# A nanobody against the ParE helix and strand

A phenylalanine on one helix of ParE, a plasmid stabilization system protein from Burkholderiaceae, lay at the heart of this site, close to a short strand of aliphatic residues. The binder was a nanobody. Structures and binding outcomes alike came from computation, and none was measured.

Target: MGQAKLKLLILEEAQEDTKDLCRYILRSFSAETWKQTSAELAVTFGNIRQFPQSGYVPAELSDFGCLNFREALSGRNRAIYGVCDDAIYIHFVTDTRRDLRTLLQKRLLRSRW

Starting nanobody: QVQLVETGGGLVQAGGSLRLSCAASGSISSINTMGWFRQAPGKEREFVATINTIFGNTYYADSVKGRFTISRDNGKNMVYLQMHSLKPEDTAIYYCAASLEFETFGAEDYDYWGQGTQVTVSS

A model of the two together, with the target as the first chain:
């Protein structure tokens, strides 16, 4: 049998996260900074596809009792993902200093979207 | 399955410009890289340009750098190759390709291929 990597799907809210990050970096830093950041994210997402079990549970979600998510670091940012039904789902792309508990609560309030 | 359809090929004089388009359809949510390859008669298929469909990172073969620009639209799964300053050496069949990988330059890492569109540059 051939070796198969899981498909990686970037959820709509995570896609919006990346657009928000791009706008923030272009406004507050530079196009060169965005070029570097996006290249790092691309490498990180490739590593997630290759080794989906290599991430670890974010500390603030471990305290909350959410053990389904894993994180992978990408410079100052992180991707929060889960493995479900033979696919990898990217849920968040955010600065490592942002509190995931707060972000998750905000998304639950917006789940009616 | 993913289907890729190239359009925009044709005959153009040296020094001219041409824009190729590639429309992706089917199960495209997992496609993370799209690119262009080309093959001249009697030669191996060669890398031309690639773009990450999520982050927009672009890469070019040295032979086309500064003359070709790869881009994508925001609302559709369309990838474009804008070609300027065309040379007779650019004559080839141009293929659109798509990959589940986030960065790749080798044809072997591309999972889906279009049928190709002919570009002919006359001297």
């Amino acid at each position: 049998m051939g070796q198969a990597k899981l498909k990686l799907l970037i959820l709509e809210e995570a896609q919006e996260d990346t657009k928000d990050l791009c706008r923030y970096i272009l406004r507050s830093f530079s196009a060169e900074t965005w070029k570097q950041t996006s290249a790092e994210l691309a490498v990180t997402f490739g590593n997630i596809r290759q080794f989906p079990q290599s991430g670890y549970v974010p500390a603030e979600l471990s305290d909350f009792g959410c053990l389904n998510f894993r994180e992978a670091l990408s410079g100052r940012n992180r991707a929060i993902y889960g493995v479900c039904d033979d696919a990898i789902y990217i849920h968040f792309v955010t600065d490592t200093r942002r509190d995931l508990r707060t972000l998750l609560q905000k998304r639950l309030l917006r789940s009616r979207w | 399955q993913v289907q890729l359809v190239e359009t925009g090929g044709g005959l153009v004089q040296a020094g001219g410009s041409l824009r190729l388009s590639c429309a992706a359809s089917g199960s495209i949510s997992s496609i993370n890289t799209m690119g262009w390859f080309r093959q001249a008669p009697g030669k191996e298929r060669e890398f031309v340009a690639t773009i990450n469909t999520i982050f927009g990172n672009t890469y070019y073969a040295d032979s086309v750098k500064g003359r070709f620009t790869i881009s994508r639209d925001n609302g559709k799964n369309m990838v474009y190759l804008q070609m300027h300053s065309l040379k007779p050496e650019d004559t080839a069949i141009y293929y659109c390709a798509a990959s589940l990988e986030f960065e790749t330059f080798g044809a072997e890492d591309y999972d889906y291929w279009g049928q190709g569109t002919q570009v002919t540059v006359s001297s």

Numbering is sequential along each chain, not an antibody scheme. Every swap was made in the nanobody, and each trial was compared with the baseline, the best design up to that point.

## The loops around ParE Phe45

Trial 1 combined Ser30→Asp, Phe55→Lys and Phe102→Val. Ser30 in CDR1 had touched target Lys7. Phe55 in CDR2 had covered target Thr18, Ser38, Leu41, Ala42 and Phe45, and Phe102 in CDR3 had met target Leu8, Ala42, Phe45 and Arg49. Relative to the baseline, the predicted interaction was much weaker. No reliable pose emerged, plausibly because both rings had left a largely hydrophobic surface.

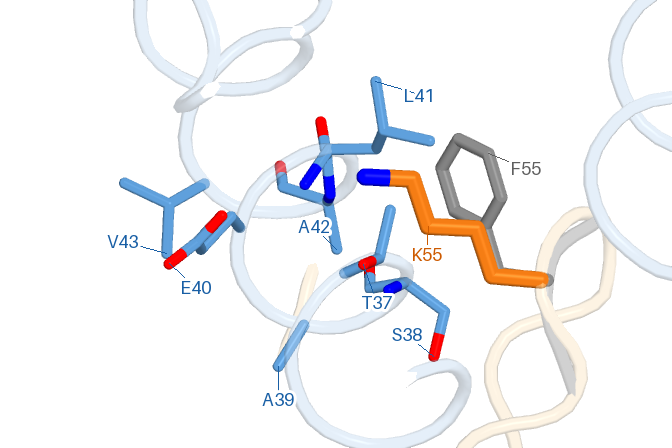
Phe55→Lys laid onto the earlier pose near target Ser38, Leu41 and Ala42, with the old side chain gray, the new one orange and target residues blue. Only one of the repeated predictions is pictured each time, with dashes for its possible hydrogen bonds; only those that persist from model to model count as bonds in the text.

Trial 2 made Ser30→Arg, Asn32→Glu and Asn57→Ser. Ser30 had rested on target Lys7, Asn32 had grazed target Leu8, and Asn57 had hydrogen-bonded to target Ser38. These swaps greatly weakened the modelled interaction. The variant could not be placed with confidence, though arginine beside a lysine may have been repulsive.

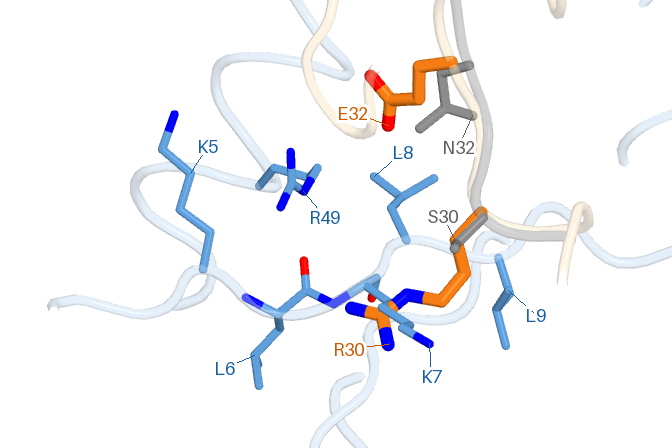
Asn32→Glu and Ser30→Arg laid onto the earlier pose near target Lys7 and Leu8.

Trial 3 brought Ser30→Asn, Leu100→Asp and Phe102→Pro. Ser30 had adjoined target Lys7, Leu100 had lain against target Arg49 with a backbone hydrogen bond, and Phe102 had reached target Phe45. Predicted affinity turned out lower. The pose was uncertain, and proline may have both reduced hydrophobic cover and bent CDR3.

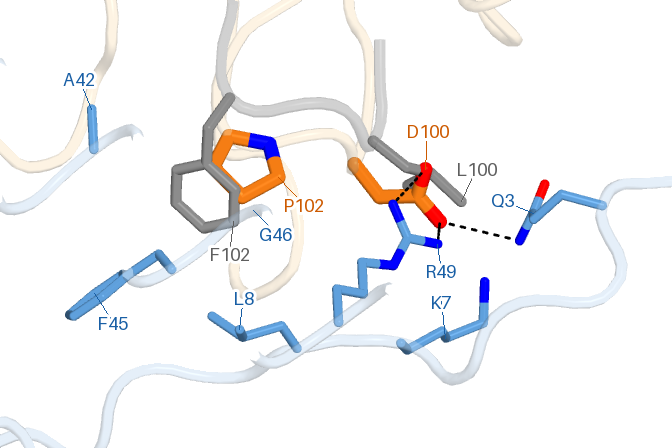
Phe102→Pro and Leu100→Asp near target Leu8, Phe45 and Arg49.

Trial 4 joined Asn52→Lys, Phe55→Gln and Glu101→Leu. Asn52 had brushed target Ala42, Phe55 had covered the helices, and Glu101 had formed salt bridges with target Lys5 and Arg49. For computed binding, the set was highly detrimental. It gave no dependable pose, perhaps because a ring and an acid that suited their surroundings went together.

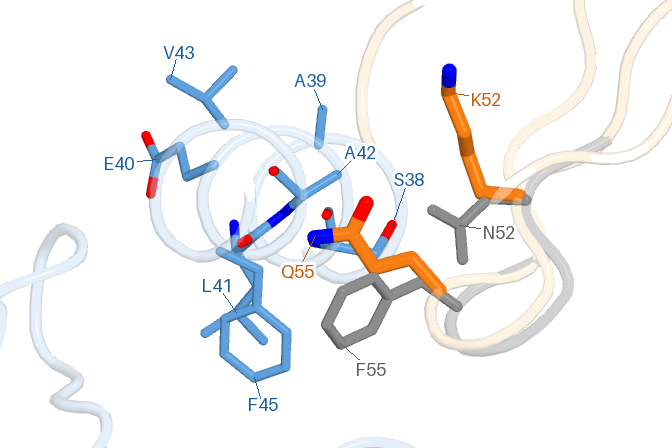
Phe55→Gln and Asn52→Lys laid onto the earlier pose near target Leu41, Ala42 and Phe45.

## The strand and the neighboring helices

Trial 5 made one swap, Asn32→Phe, where the asparagine had only skimmed target Leu8. It made the predicted interaction stronger and was carried forward. The ring settled on target Leu8 and Ile10, probably burying more of the aliphatic strand. Binder Ser30 gained a hydrogen bond to the target Leu8 backbone, while binder Asn57 lost its bond to target Ser38 and binder Phe102 stopped packing against target Arg49.

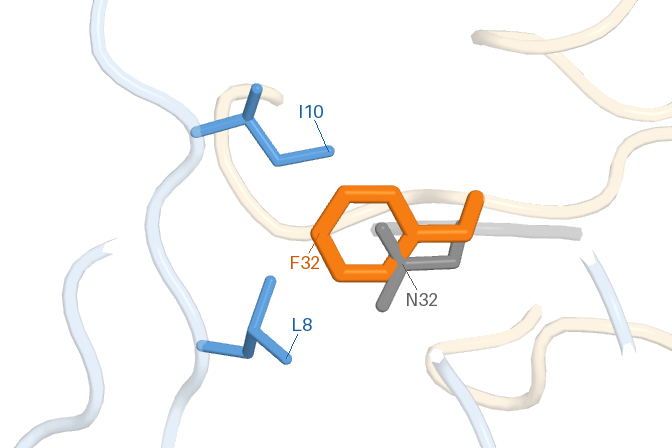
Asn32→Phe beside target Leu8 and Ile10.

Trial 6 combined Ile54→His, Leu100→Ile and Glu101→Asp. Ile54 had leaned on target Ile10, Leu100 on target Arg49, and Glu101 had paired with target Lys5 and Arg49. The combination sharply weakened the computed interaction. No pose was trustworthy, but polar histidine may have been a poor partner for the target's isoleucine.

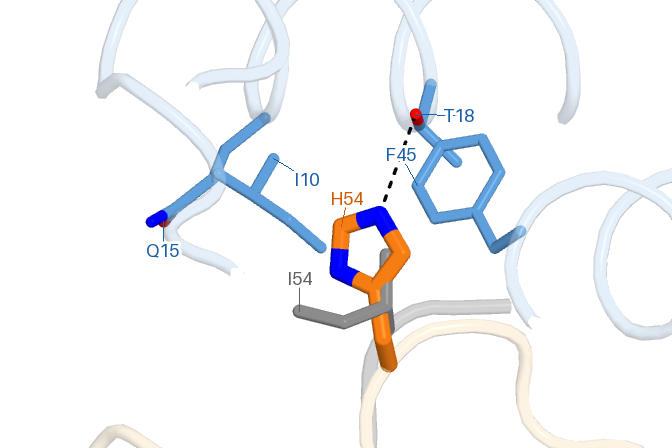
Ile54→His near target Ile10, Gln15, Thr18 and Phe45.

Trial 7 made Phe55→Ile, Asn57→Trp and Phe102→Val. The phenylalanines had shared target Ala42 and Phe45, and Asn57 had touched target Ser38. Modelled affinity came out far lower, with no settled pose. Isoleucine and valine were still hydrophobic, so size and shape may have mattered, although the bulky tryptophan could also have interfered.

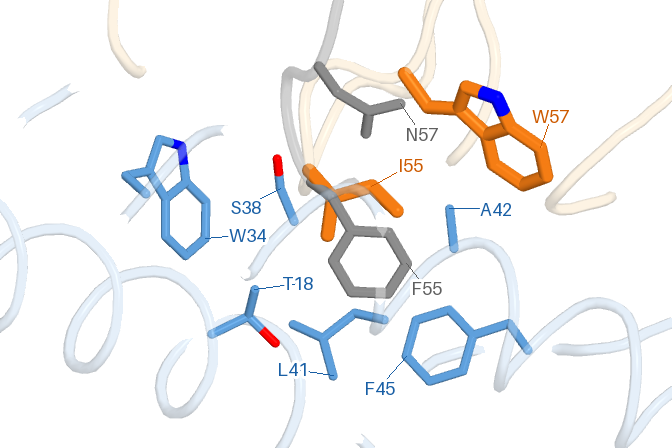
Phe55→Ile and Asn57→Trp near target Trp34, Ser38, Leu41 and Phe45.

Trial 8 brought Phe32→His, Phe55→Arg and Leu100→Ile. Phe32 had covered target Leu8 and Ile10, Phe55 the patch around target Leu41, and Leu100 target Arg49. For predicted binding, this was very harmful. The complex was poorly defined, possibly because polar and charged groups had replaced rings on nonpolar surfaces.

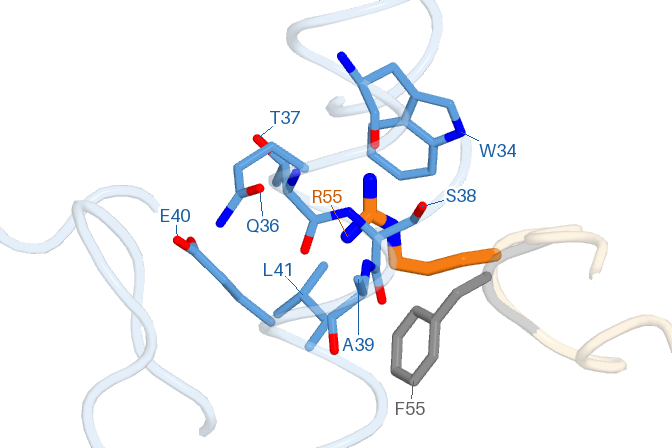
Phe55→Arg laid onto the earlier pose near target Trp34, Ser38 and Leu41.

Trial 9 joined Thr33→Gly, Leu100→Asp and Phe102→Pro. Thr33 had made no steady contact, Leu100 had met target Arg49, and Phe102 had touched target Leu8, Ala42, Phe45 and Gly46. Against the baseline, the modelled interaction was much weaker and the placement unreliable. The CDR3 swaps shared with trial 3 were plausible causes, though neither was isolated.

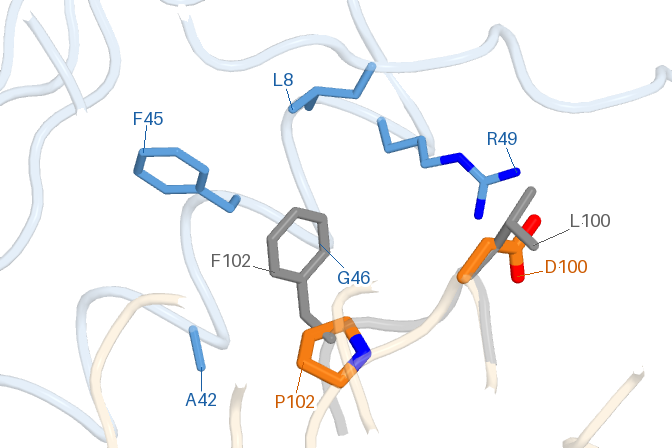
Phe102→Pro and Leu100→Asp laid onto the earlier pose near target Leu8, Phe45 and Arg49.

Trial 10 made Ser30→Thr, Ile54→Leu and Tyr59→Trp. Ser30 had touched target Lys7 and bonded to the target Leu8 backbone, Ile54 had met target Ile10, and Tyr59 had grazed target Ala39. The swaps severely weakened the predicted interaction. There was no credible pose, and the contacts did not explain so large an effect from conservative changes.

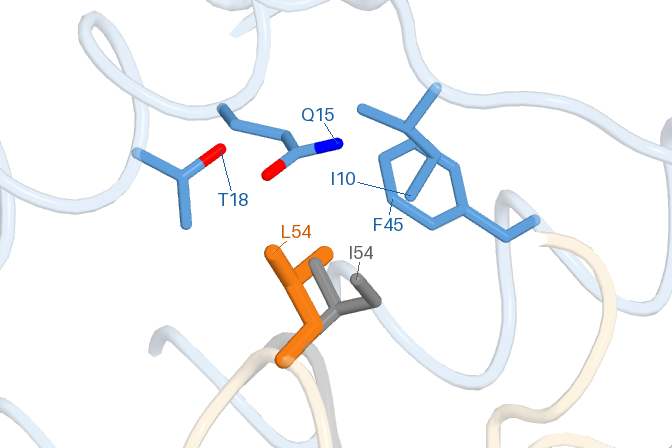
Ile54→Leu near target Ile10, Gln15, Thr18 and Phe45.

## ParE Ser38, Arg49 and the strand backbone

Trial 11 combined Asn57→His, Leu100→Lys and Glu101→Asp. Asn57 had rested on target Ser38, Leu100 had packed and backbone-bonded to target Arg49, and Glu101 had paired with target Lys5 and Arg49. Computed affinity turned out higher, and all three swaps entered the baseline.

The pose shifted. His57 hydrogen-bonded to target Ser38, while Lys100 only skimmed target Leu8 and Leu9. Asp101 touched target Lys7, bonded to the target Leu8 backbone and kept the salt bridge to target Arg49. Binder Ser29 and Ile54 reached target Gln15, binder Phe32 moved from target Leu8 to Leu9, and binder Ser30 lost its bond to the strand. The new seating may have mattered more than any one swap, since Asp101 had also appeared in trial 6.

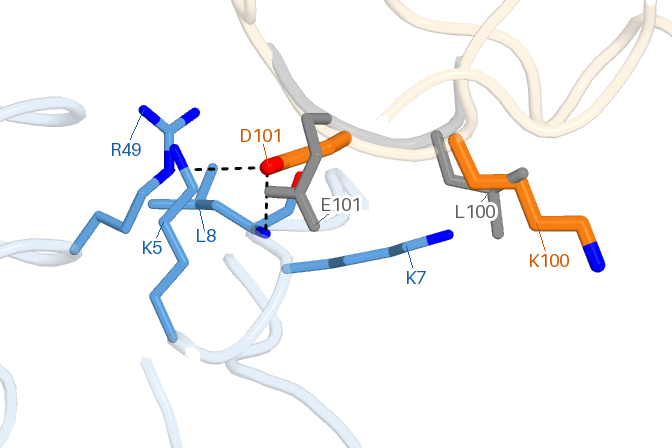
Glu101→Asp and Leu100→Lys, with the old binder laid onto the new pose, near target Lys5, Lys7, Leu8 and Arg49.

Trial 12 brought Phe32→Leu, Phe55→Val and Asp109→Trp. Phe32 had lain on target Leu9 and Ile10, Phe55 on the helical patch that now included target Trp34, and Asp109 had paired with target Lys5. For modelled binding, the set was strongly detrimental. Leu32 kept those strand contacts and added target Gln15, and Trp109 spread over target Gln3, Lys5, Leu6 and Lys7. Val55 reached only target Ser38 and Leu41, suggesting that peripheral gains could not replace central packing.

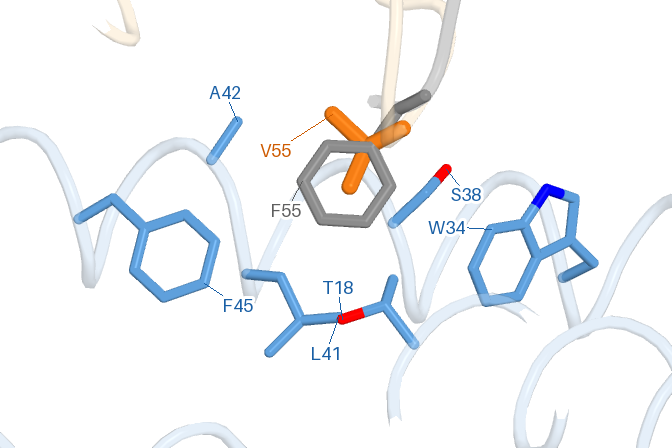
Phe55→Val near target Thr18, Trp34, Ser38, Leu41, Ala42 and Phe45.

Trial 13 made Phe32→Asn, Asn52→Asp and Ala107→Pro. Phe32 had covered target Leu9 and Ile10, while the other two had no lasting contact. Relative to the baseline, the predicted interaction was stronger, and all three were kept. The restored Asn32 touched target Ile10 and hydrogen-bonded to its backbone, so the shifted pose may have suited an amide where the earlier one suited a ring. Asp52 and Pro107 made no steady contact but might have shaped their loops, leaving the credit unresolved.

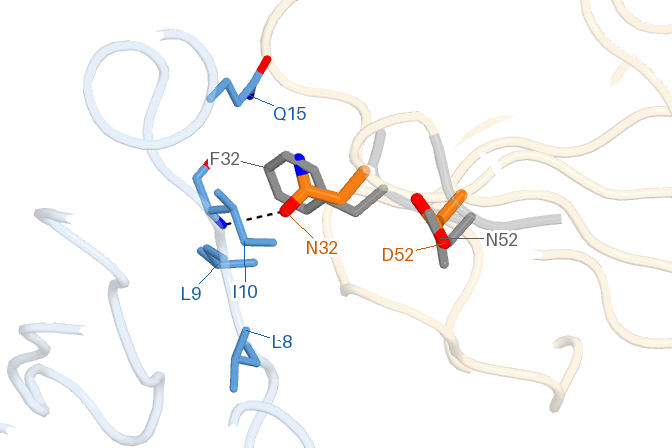
Phe32→Asn and Asn52→Asp near target Leu8, Leu9, Ile10 and Gln15.

## The helical face and the edges of the site

Trial 14 made Phe55→Val alone. The ring had spanned target Thr18, Trp34, Ser38, Leu41, Ala42 and Phe45. This swap greatly weakened the computed interaction. Valine touched only target Ser38, and binder His57 lost its hold on that serine. The large ring apparently both filled the patch and steadied its neighbor.

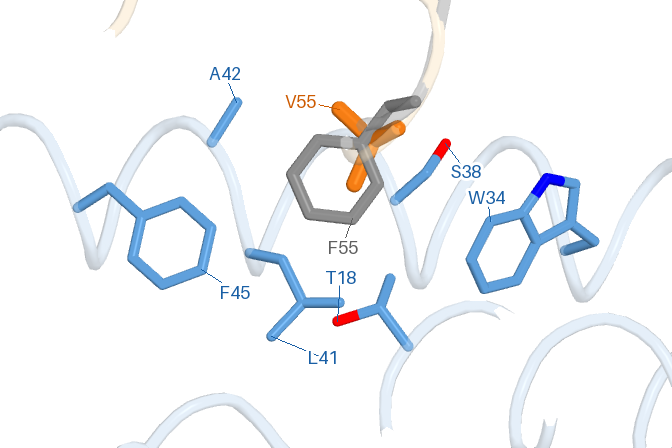
Phe55→Val near target Trp34, Ser38, Leu41 and Phe45.

Trial 15 joined Ser29→Arg, Phe55→Gly and Asp101→Glu. Ser29 had touched target Glu12 and bonded through its backbone to target Gln15. Phe55 had filled the helical patch, and Asp101 had engaged target Lys7, Leu8 and Arg49. Predicted affinity turned out much lower. Arg29 added salt bridges to target Glu12 and Glu16, but Gly55 merely brushed target Trp34 and Ser38, and Glu101 kept only target Lys7. The missing ring probably outweighed the new charge pairs.

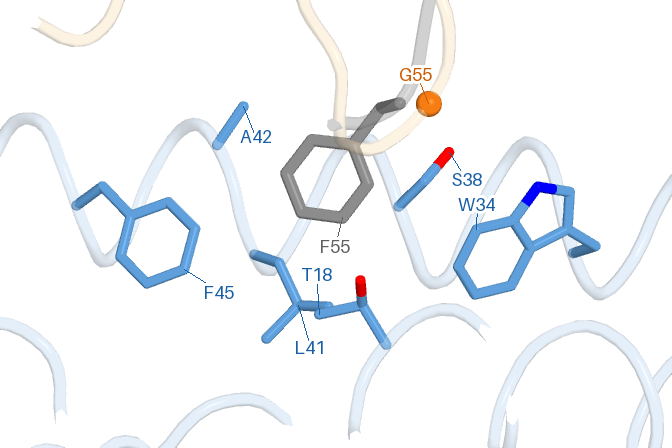
Phe55→Gly near target Trp34, Ser38, Leu41 and Phe45.

Trial 16 made Ser29→Asn, at the residue contacting target Glu12 and Gln15. For modelled binding it was roughly neutral, and the baseline kept serine. Asn29 preserved both contacts, and binder Lys76 gained a hydrogen bond to target Gln15. The side chain probably mattered little because position 29 bonded through its backbone.

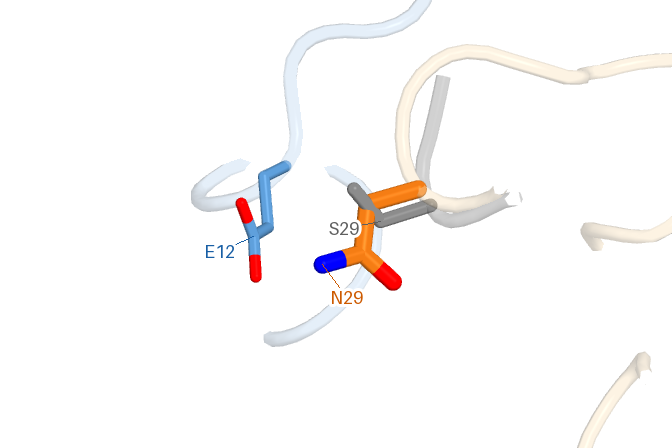
Ser29→Asn beside target Glu12.

Trial 17 made Asp101→Gly. The aspartate had touched target Lys7, bonded to the target Leu8 backbone and paired with target Arg49. The predicted interaction was neither appreciably stronger nor weaker, and Asp101 stayed. Glycine only grazed the strand, and binder Phe102 lost its packing on target Leu8 and its bond to target Arg49. A new backbone bond from binder Asp109 to target Lys7 may have compensated, or the exposed salt bridge may have contributed little.

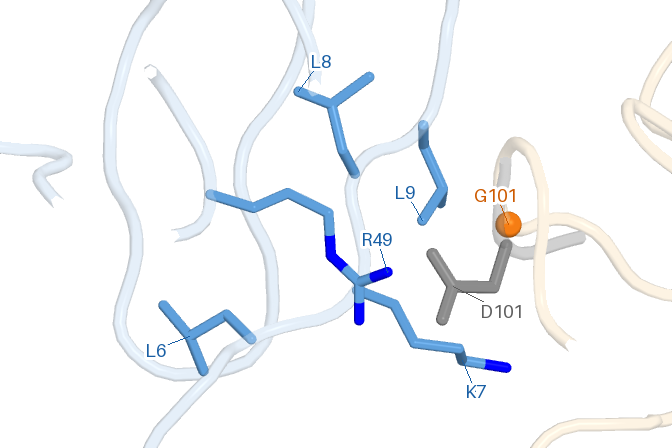
Asp101→Gly near target Lys7, Leu8, Leu9 and Arg49.

Trial 18 combined Asn32→Phe, Phe55→Leu and Phe102→Pro. Asn32 had bonded to the target Ile10 backbone, and Phe55 had covered the helices. Phe102 had packed against target Leu8, Ile10, Ala42 and Phe45, with backbone bonds to target Leu8 and Arg49. The swaps drastically weakened the modelled interaction and left no convincing pose. Both central rings were gone, and proline, lacking an amide hydrogen, may have disrupted pairing with the strand.

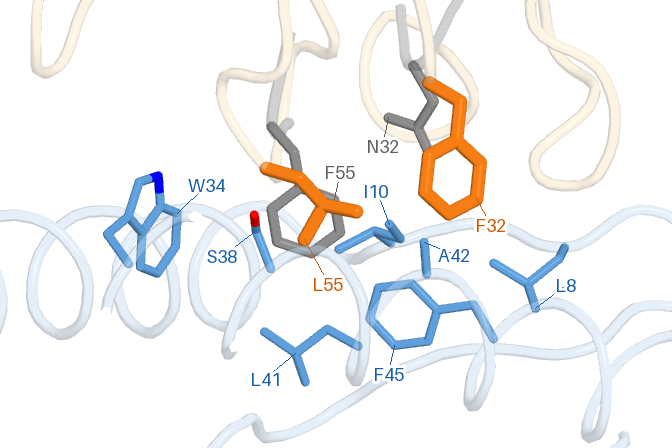
Phe55→Leu and Asn32→Phe near target Ile10, Trp34, Leu41 and Phe45.

Trial 19 brought Phe55→Ser, His57→Thr and Phe102→Glu. Both rings had met target Ala42 and Phe45, and His57 had bonded to target Ser38. Computed affinity came out far lower. The pose was again uncertain, likely because a small hydroxyl and a charge suited the hydrophobic center poorly.

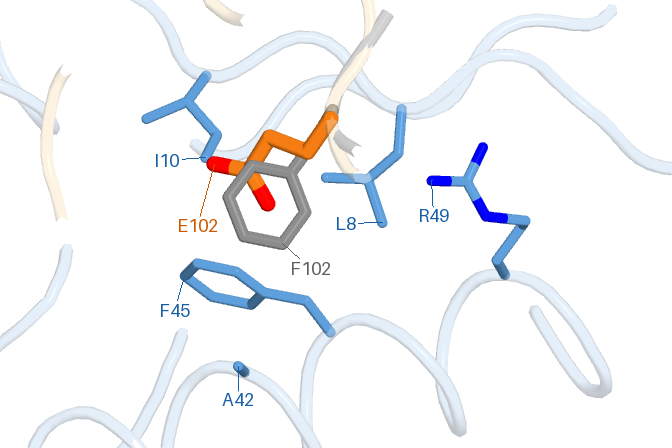
Phe102→Glu laid onto the earlier pose near target Leu8, Ile10, Phe45 and Arg49.

## What the site favored

The best design came from trial 13. It carried Asn52→Asp, Asn57→His, Leu100→Lys, Glu101→Asp and Ala107→Pro, and was predicted to bind far better than the start, with a confidently modelled interface.

Best nanobody: QVQLVETGGGLVQAGGSLRLSCAASGSISSINTMGWFRQAPGKEREFVATIDTIFGHTYYADSVKGRFTISRDNGKNMVYLQMHSLKPEDTAIYYCAASKDFETFGPEDYDYWGQGTQVTVSS

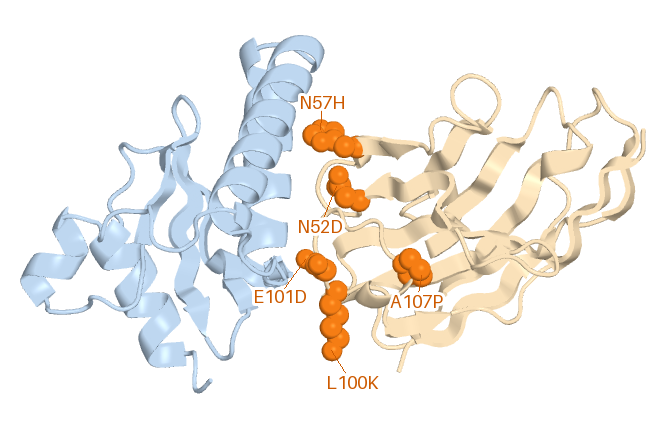
The whole final complex, with the target pale blue, the binder pale orange and side chains that differ from the start as orange spheres.

The predictions favored large aromatic side chains at binder positions 55 and 102, meeting over target Ala42 and Phe45. The evidence was firmest for Phe55, which was swapped alone, whereas Phe102 only changed alongside other residues. Other aromatics were not tried at either position.

Around that core, the favored design had aliphatic Ile54 against target Ile10, and hydrogen bonds from Asn32 to the target strand and from His57 to target Ser38. The preference at binder position 32 seemed to depend on the pose. Binder Asp101 and Asp111 paired with target Arg49 and Lys7 respectively, though position 101 tolerated glycine, just as position 29 tolerated asparagine.

The predictions argued against smaller, polar or charged replacements for either central ring, against proline at binder position 102, and against trading central packing for extra contacts at the rim.